User: How can a small helical binder grip a site where greasy side chains lie among exposed backbone groups and acidic residues? The target is the molybdopterin synthase sulfur carrier subunit from Pseudomonadota.

Target sequence: MQTHKQIDVLYFASLAEQAGKDEERLSFDGDSLVALYQQLTERYNFRLAQHKIAVAINHEITDWDTPIQQGDIVAFIPPVAGG

Starting minibinder, 73 residues: PSIEELIEEIRELVELAKTGTKREIREYFSDILTLYAQVKAKAKEEGPPAKDLKKEARELVVEISPIMLAAQQ

Co-folded model of the target and the binder:
């Protein structure tokens, strides 16, 4: 049994393309959305800076300093290209 | 409600968000994400026939990002 948080992450647009998936459940150590995005950027080579991305927890748009809790659903919503 | 009906609700909220106050935009986007969760659940139940509809809903969700960023100035 892992001692880290279990969260669901939703990817959209170029983030989903770069991750190769629309969503995943993962273990995350800590509570920082910034740290989570940095970890995923390293893992999947995301190209977009966080300030270009809207973030949501449990279907509510939130600020990047909102802490992550066990069982959260985190969504990263980048801008559409050309649209 | 059908996936098509959920998508139309999302589309209406995206249009409302384009002219909303900062507070209204946050509320609309929360509603949009809640509706998208319902689209996702229904598309999973329906399987491949819902694939294009789920894709349409995902394209609408990404429209909220530039609207939200512009409202945060």
């Amino acid at each position: 049994m892992q001692t880290h948080k279990q969260i669901d992450v939703l990817y959209f647009a170029s983030l989903a393309e770069q991750a190769g998936k629309d969503e995943e459940r993962l273990s995350f150590d800590g509570d920082s959305l910034v740290a989570l995005y940095q970890q995923l950027t390293e893992r999947y080579n995301f190209r977009l800076a966080q300030h270009k991305i809207a973030v949501a927890i449990n279907h509510e748009i939130t600020d990047w300093d909102t802490p992550i809790q066990q069982g959260d659903i985190v969504a990263f919503i980048p801008p559409v290209a050309g649209g | 409600p059908s996936i098509e009906e959920l998508i139309e609700e999302i589309r209406e909220l995206v249009e409302l968000a384009k002219t909303g106050t900062k507070r209204e935009i946050r509320e609309y986007f929360s509603d949009i994400l809640t509706l998208y969760a319902q689209v996702k659940a229904k598309a999973k139940e329906e399987g491949p026939p819902a694939k294009d509809l789920k894709k349409e809903a995902r394209e609408l969700v990404v429209e909220i990002s530039p609207i939200m960023l512009a409202a945060q100035q």

Advisor: It has to cover the nonpolar surface while giving partners to the polar groups it takes out of water. Every structure and effect described here is computed, by comparing predicted interfaces, and none is measured.

User: Is binding better after R58->F + E59->D in the binder, or not?

Advisor: It's predicted to be worse. R58, on helix 3, hydrogen-bonds to the target's Y11 backbone, lies against F12 and forms a salt bridge with D22, while binder E59 has no stable contact. The variant has no reliable placement. Losing arginine's polar contacts is a plausible cause, but the mutations aren't separated.

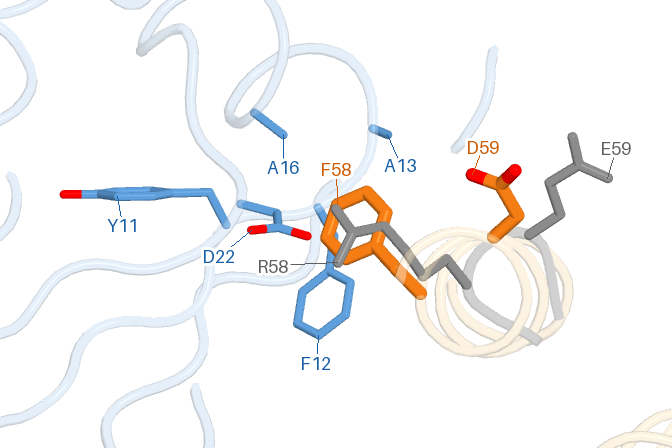
R58->F + E59->D, with old side chains gray, new ones orange, and target residues including Y11, F12 and D22 blue. Dashes in these pictures mark polar contacts in a single prediction; some don't hold up in repeat predictions, and the text doesn't count them.

User: What is the net effect of M68->F?

Advisor: A large predicted gain, and it carries forward. On helix 3, methionine touches the target's I61; phenylalanine reaches A54 too, probably covering this nonpolar patch more fully. Binder F29 also gains contact with target A54, and binder S30 a hydrogen bond to the target's I61 backbone.

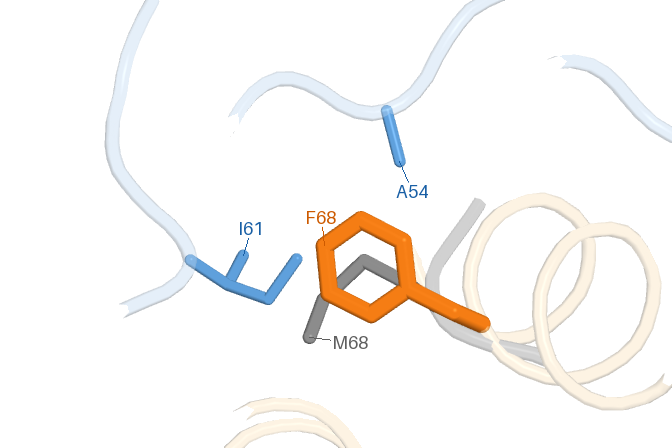
M68->F beside target A54 and I61.

User: Is the P66->I variant stronger or weaker than the best design so far?

Advisor: Stronger, as modelled, so I66 is kept. Either residue rests on target P79 from helix 3. Binder V62 loses contact with target F12 and A13, and binder S65 loses its hydrogen bond to the target's I77 backbone, so the contacts don't explain the gain.

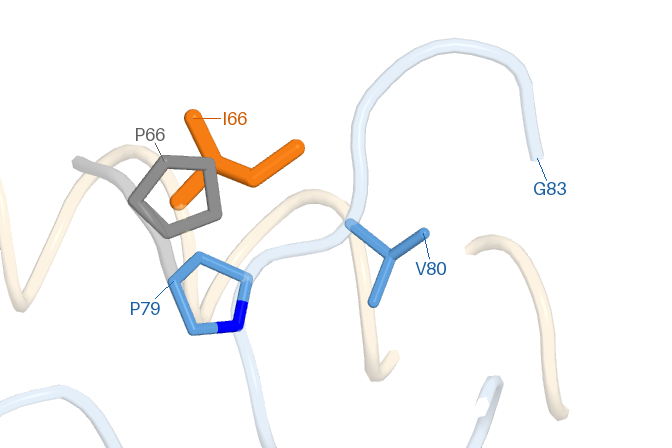
P66->I near target P79 and V80.

User: How does S30->N alter the interaction?

Advisor: The predicted interaction is about the same, so S30 stays. Asparagine keeps the hydrogen bond from helix 2 to the target's I61 backbone and adds contact with E60. Binder R26 loses its salt bridge to target D63, which may offset that addition.

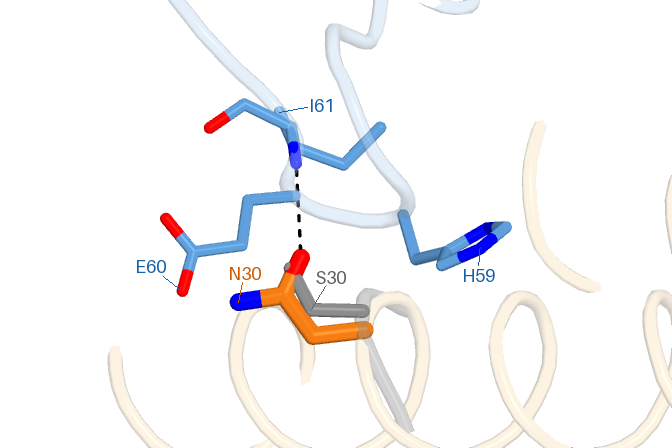
S30->N with target H59, E60 and I61.

User: Does S65->I strengthen the binder's hold?

Advisor: No, predicted binding gets much weaker. S65, on helix 3, sits against target I77 and hydrogen-bonds to the P78 backbone. With isoleucine, no dependable complex emerges. It lacks a hydroxyl, and its branched bulk may not fit so close to the target's main chain.

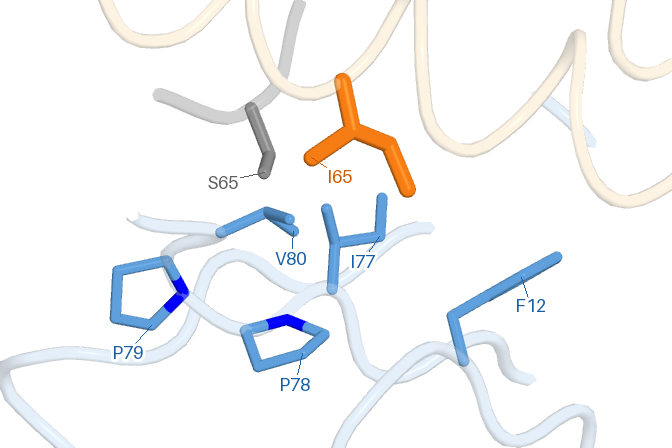
S65->I near target I77, P78 and P79.

User: Is binding better after S30->L + R58->N?

Advisor: No, it's computed to be far worse, with the binder's position uncertain. Leucine lacks the hydroxyl of S30, which bonds to target I61, and asparagine cannot replace the salt bridge to target D22. Either mutation, or both, could be responsible.

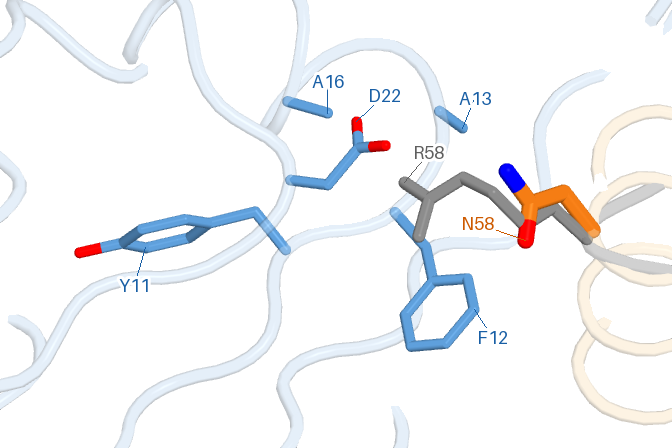
R58->N, overlaid on the earlier design's pose, near target Y11, F12 and D22.

User: What is the net effect of F29->L?

Advisor: A predicted net loss. From helix 2, phenylalanine spans the target's A54, I61 and I77, whereas leucine reaches only I61. Binder L69 picks up target A54, but apparently cannot make up for the ring.

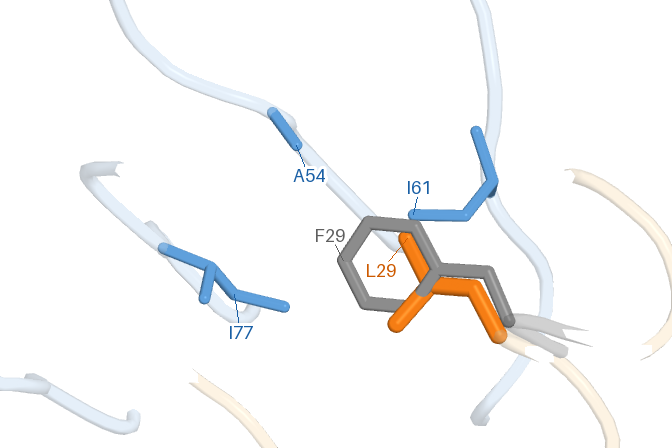
F29->L facing target A54, I61 and I77.

User: Does R58->K make a stronger binder or a weaker one?

Advisor: A weaker one, by prediction. Lysine keeps the salt bridge to target D22 but loses the Y11 backbone bond and F12 packing, and binder V61 loses contact with target I77. Charge alone seems insufficient: arginine's flat guanidinium group can pack and hydrogen-bond at once.

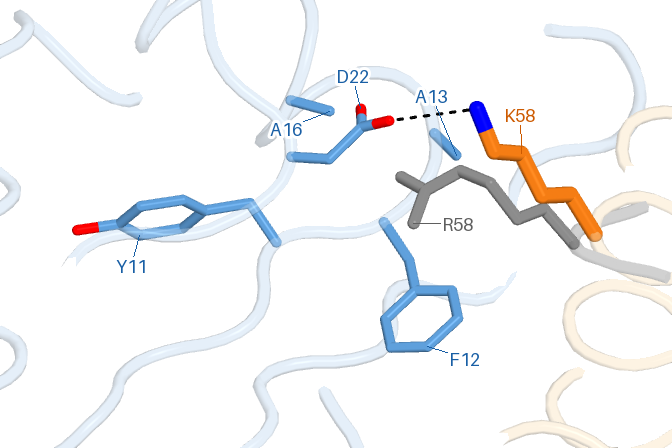
R58->K beside target Y11, F12 and D22.

User: State how R26->W alters the interaction.

Advisor: The modelled interaction is greatly diminished. R26, on helix 2, touches target I61, bonds to its backbone and pairs with D63. The tryptophan variant cannot be placed with confidence, perhaps because a bulky neutral ring suits this acidic loop poorly.

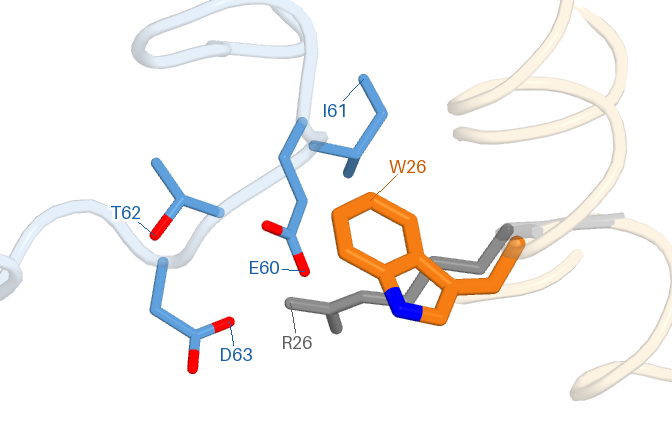
R26->W, overlaid on the earlier design's pose, near target I61 and D63.

User: Does T34->S strengthen the hold?

Advisor: No, predicted binding stays roughly where it was, and T34 remains. Both residues only graze target H59 from helix 2, so threonine's methyl group seems to matter little.

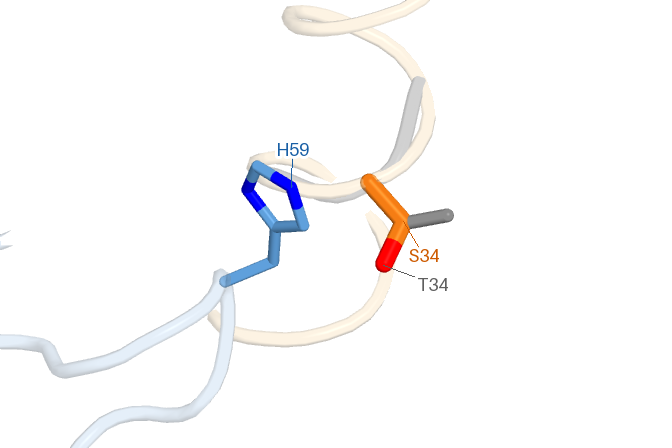
T34->S beside target H59.

User: Is binding better after F29->V, or not?

Advisor: It's predicted to be far worse. Valine keeps target I61 but gives up A54 and I77. Although binder L69 again reaches A54, binder S30 and L33 lose their contacts with target I61. Taken with leucine, this suggests that the cost grows as the side chain shrinks.

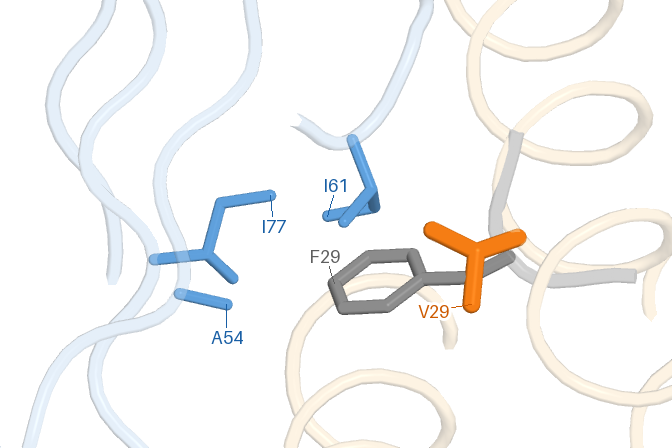
F29->V facing target A54, I61 and I77.

User: What is the net effect of S65->W?

Advisor: A large computed loss. Serine's fit against target I77 and P78 gives way to an uncertain binding mode. As with isoleucine, crowding and the missing hydroxyl are likely reasons.

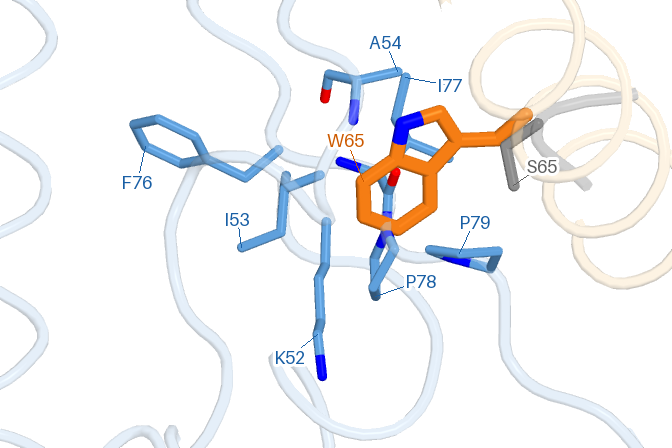
S65->W, overlaid on the earlier design's pose, among target A54, I77 and P78.

User: Is R26->K + S65->W a stronger binder or a weaker one?

Advisor: A much weaker one is expected, with no reliable docking. Lysine retains the charge with which R26 pairs with target D63, but tryptophan is already very damaging alone, so lysine's own effect can't be read.

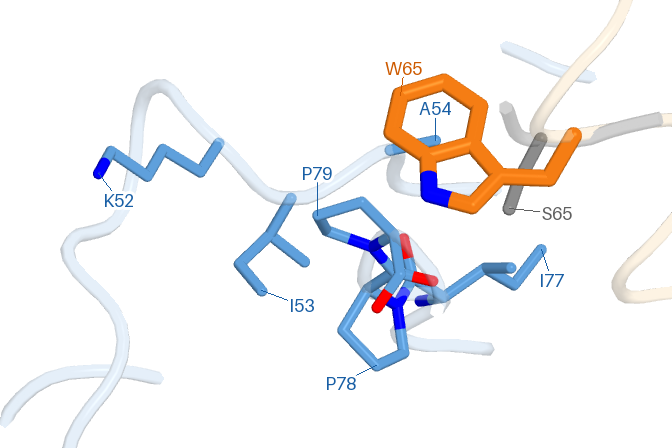
S65->W in this variant, near target A54, I77 and P78.

User: How does F29->L + R58->P alter the interaction?

Advisor: It is sharply diminished in the prediction, and the binder sits differently. L29 meets target F12 instead of the patch around I61, and P58 keeps none of arginine's contacts. Proline may also distort helix 3, adding to the cost seen with leucine alone.

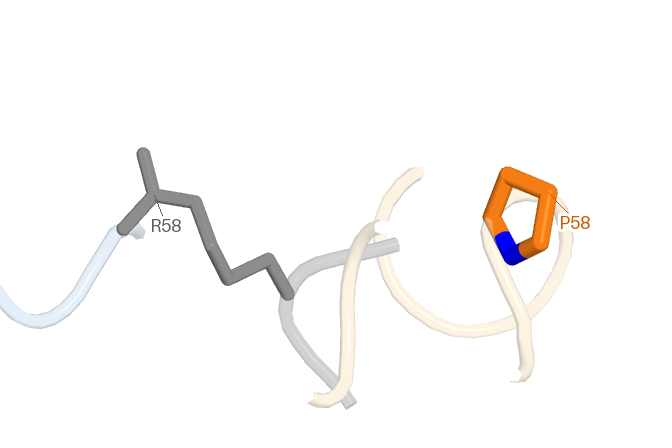
R58->P, with the old binder overlaid on the new pose and no target residue near enough to draw.

User: Does I66->S + L69->Y strengthen the hold?

Advisor: Yes, predicted binding strengthens, and both helix 3 mutations are kept. S66 still touches target P79 and adds a hydrogen bond to the V80 backbone. Y69 also retains target P79, while trading I53 for K52, whose long side chain can lie against a ring. Binder V62 regains target F12 and A13, and binder S65 its bond to the target's I77 backbone. The added hydrogen bonding may help, but neither mutation can be credited alone.

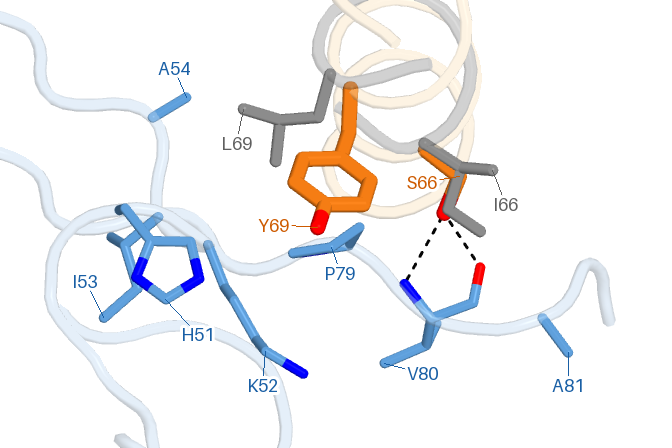
I66->S + L69->Y with target K52, I53, P79 and V80.

User: On this background, is binding better after T34->S?

Advisor: Not better; it's predicted to be essentially unchanged, so threonine stays. Again, either residue just brushes target H59.

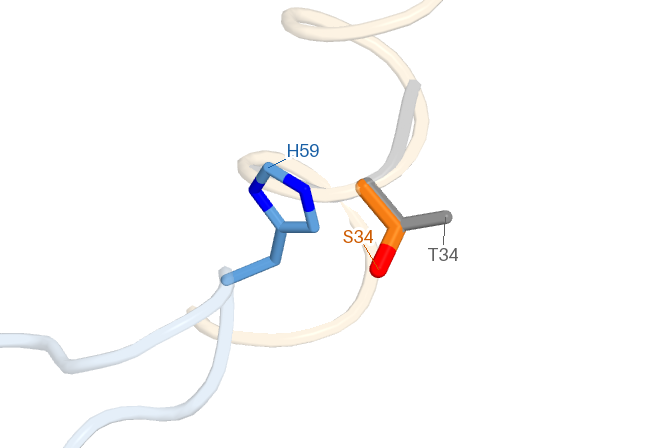
T34->S next to target H59.

User: Which design is best overall?

Advisor: The one carrying M68->F + P66->S + L69->Y, predicted to bind far better than the start.

Its sequence: PSIEELIEEIRELVELAKTGTKREIREYFSDILTLYAQVKAKAKEEGPPAKDLKKEARELVVEISSIFYAAQQ

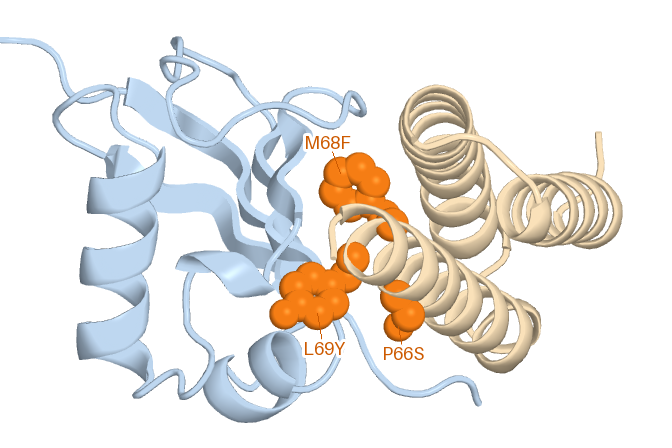
The whole final complex, with the target pale blue, the binder pale orange and side chains that differ from the start as orange spheres.

User: What does this target want from a binder?

Advisor: The predictions favor phenylalanine at binder positions 29 and 68, covering the target's nonpolar patch around A54 and I61, with binder L33, V61 and V62 extending the packing over target I77 and F12. They favor arginine at binder positions 26 and 58, each joining a salt bridge to a backbone hydrogen bond, and a small serine at 65 against the target's main chain. Binder S66 and Y69 are favored as a pair around target P79, while the conservative mutations at binder positions 30 and 34 make little difference. They argue against shrinking the binder's F29, putting bulk at 65 or tryptophan at 26, and replacing R58, even with lysine.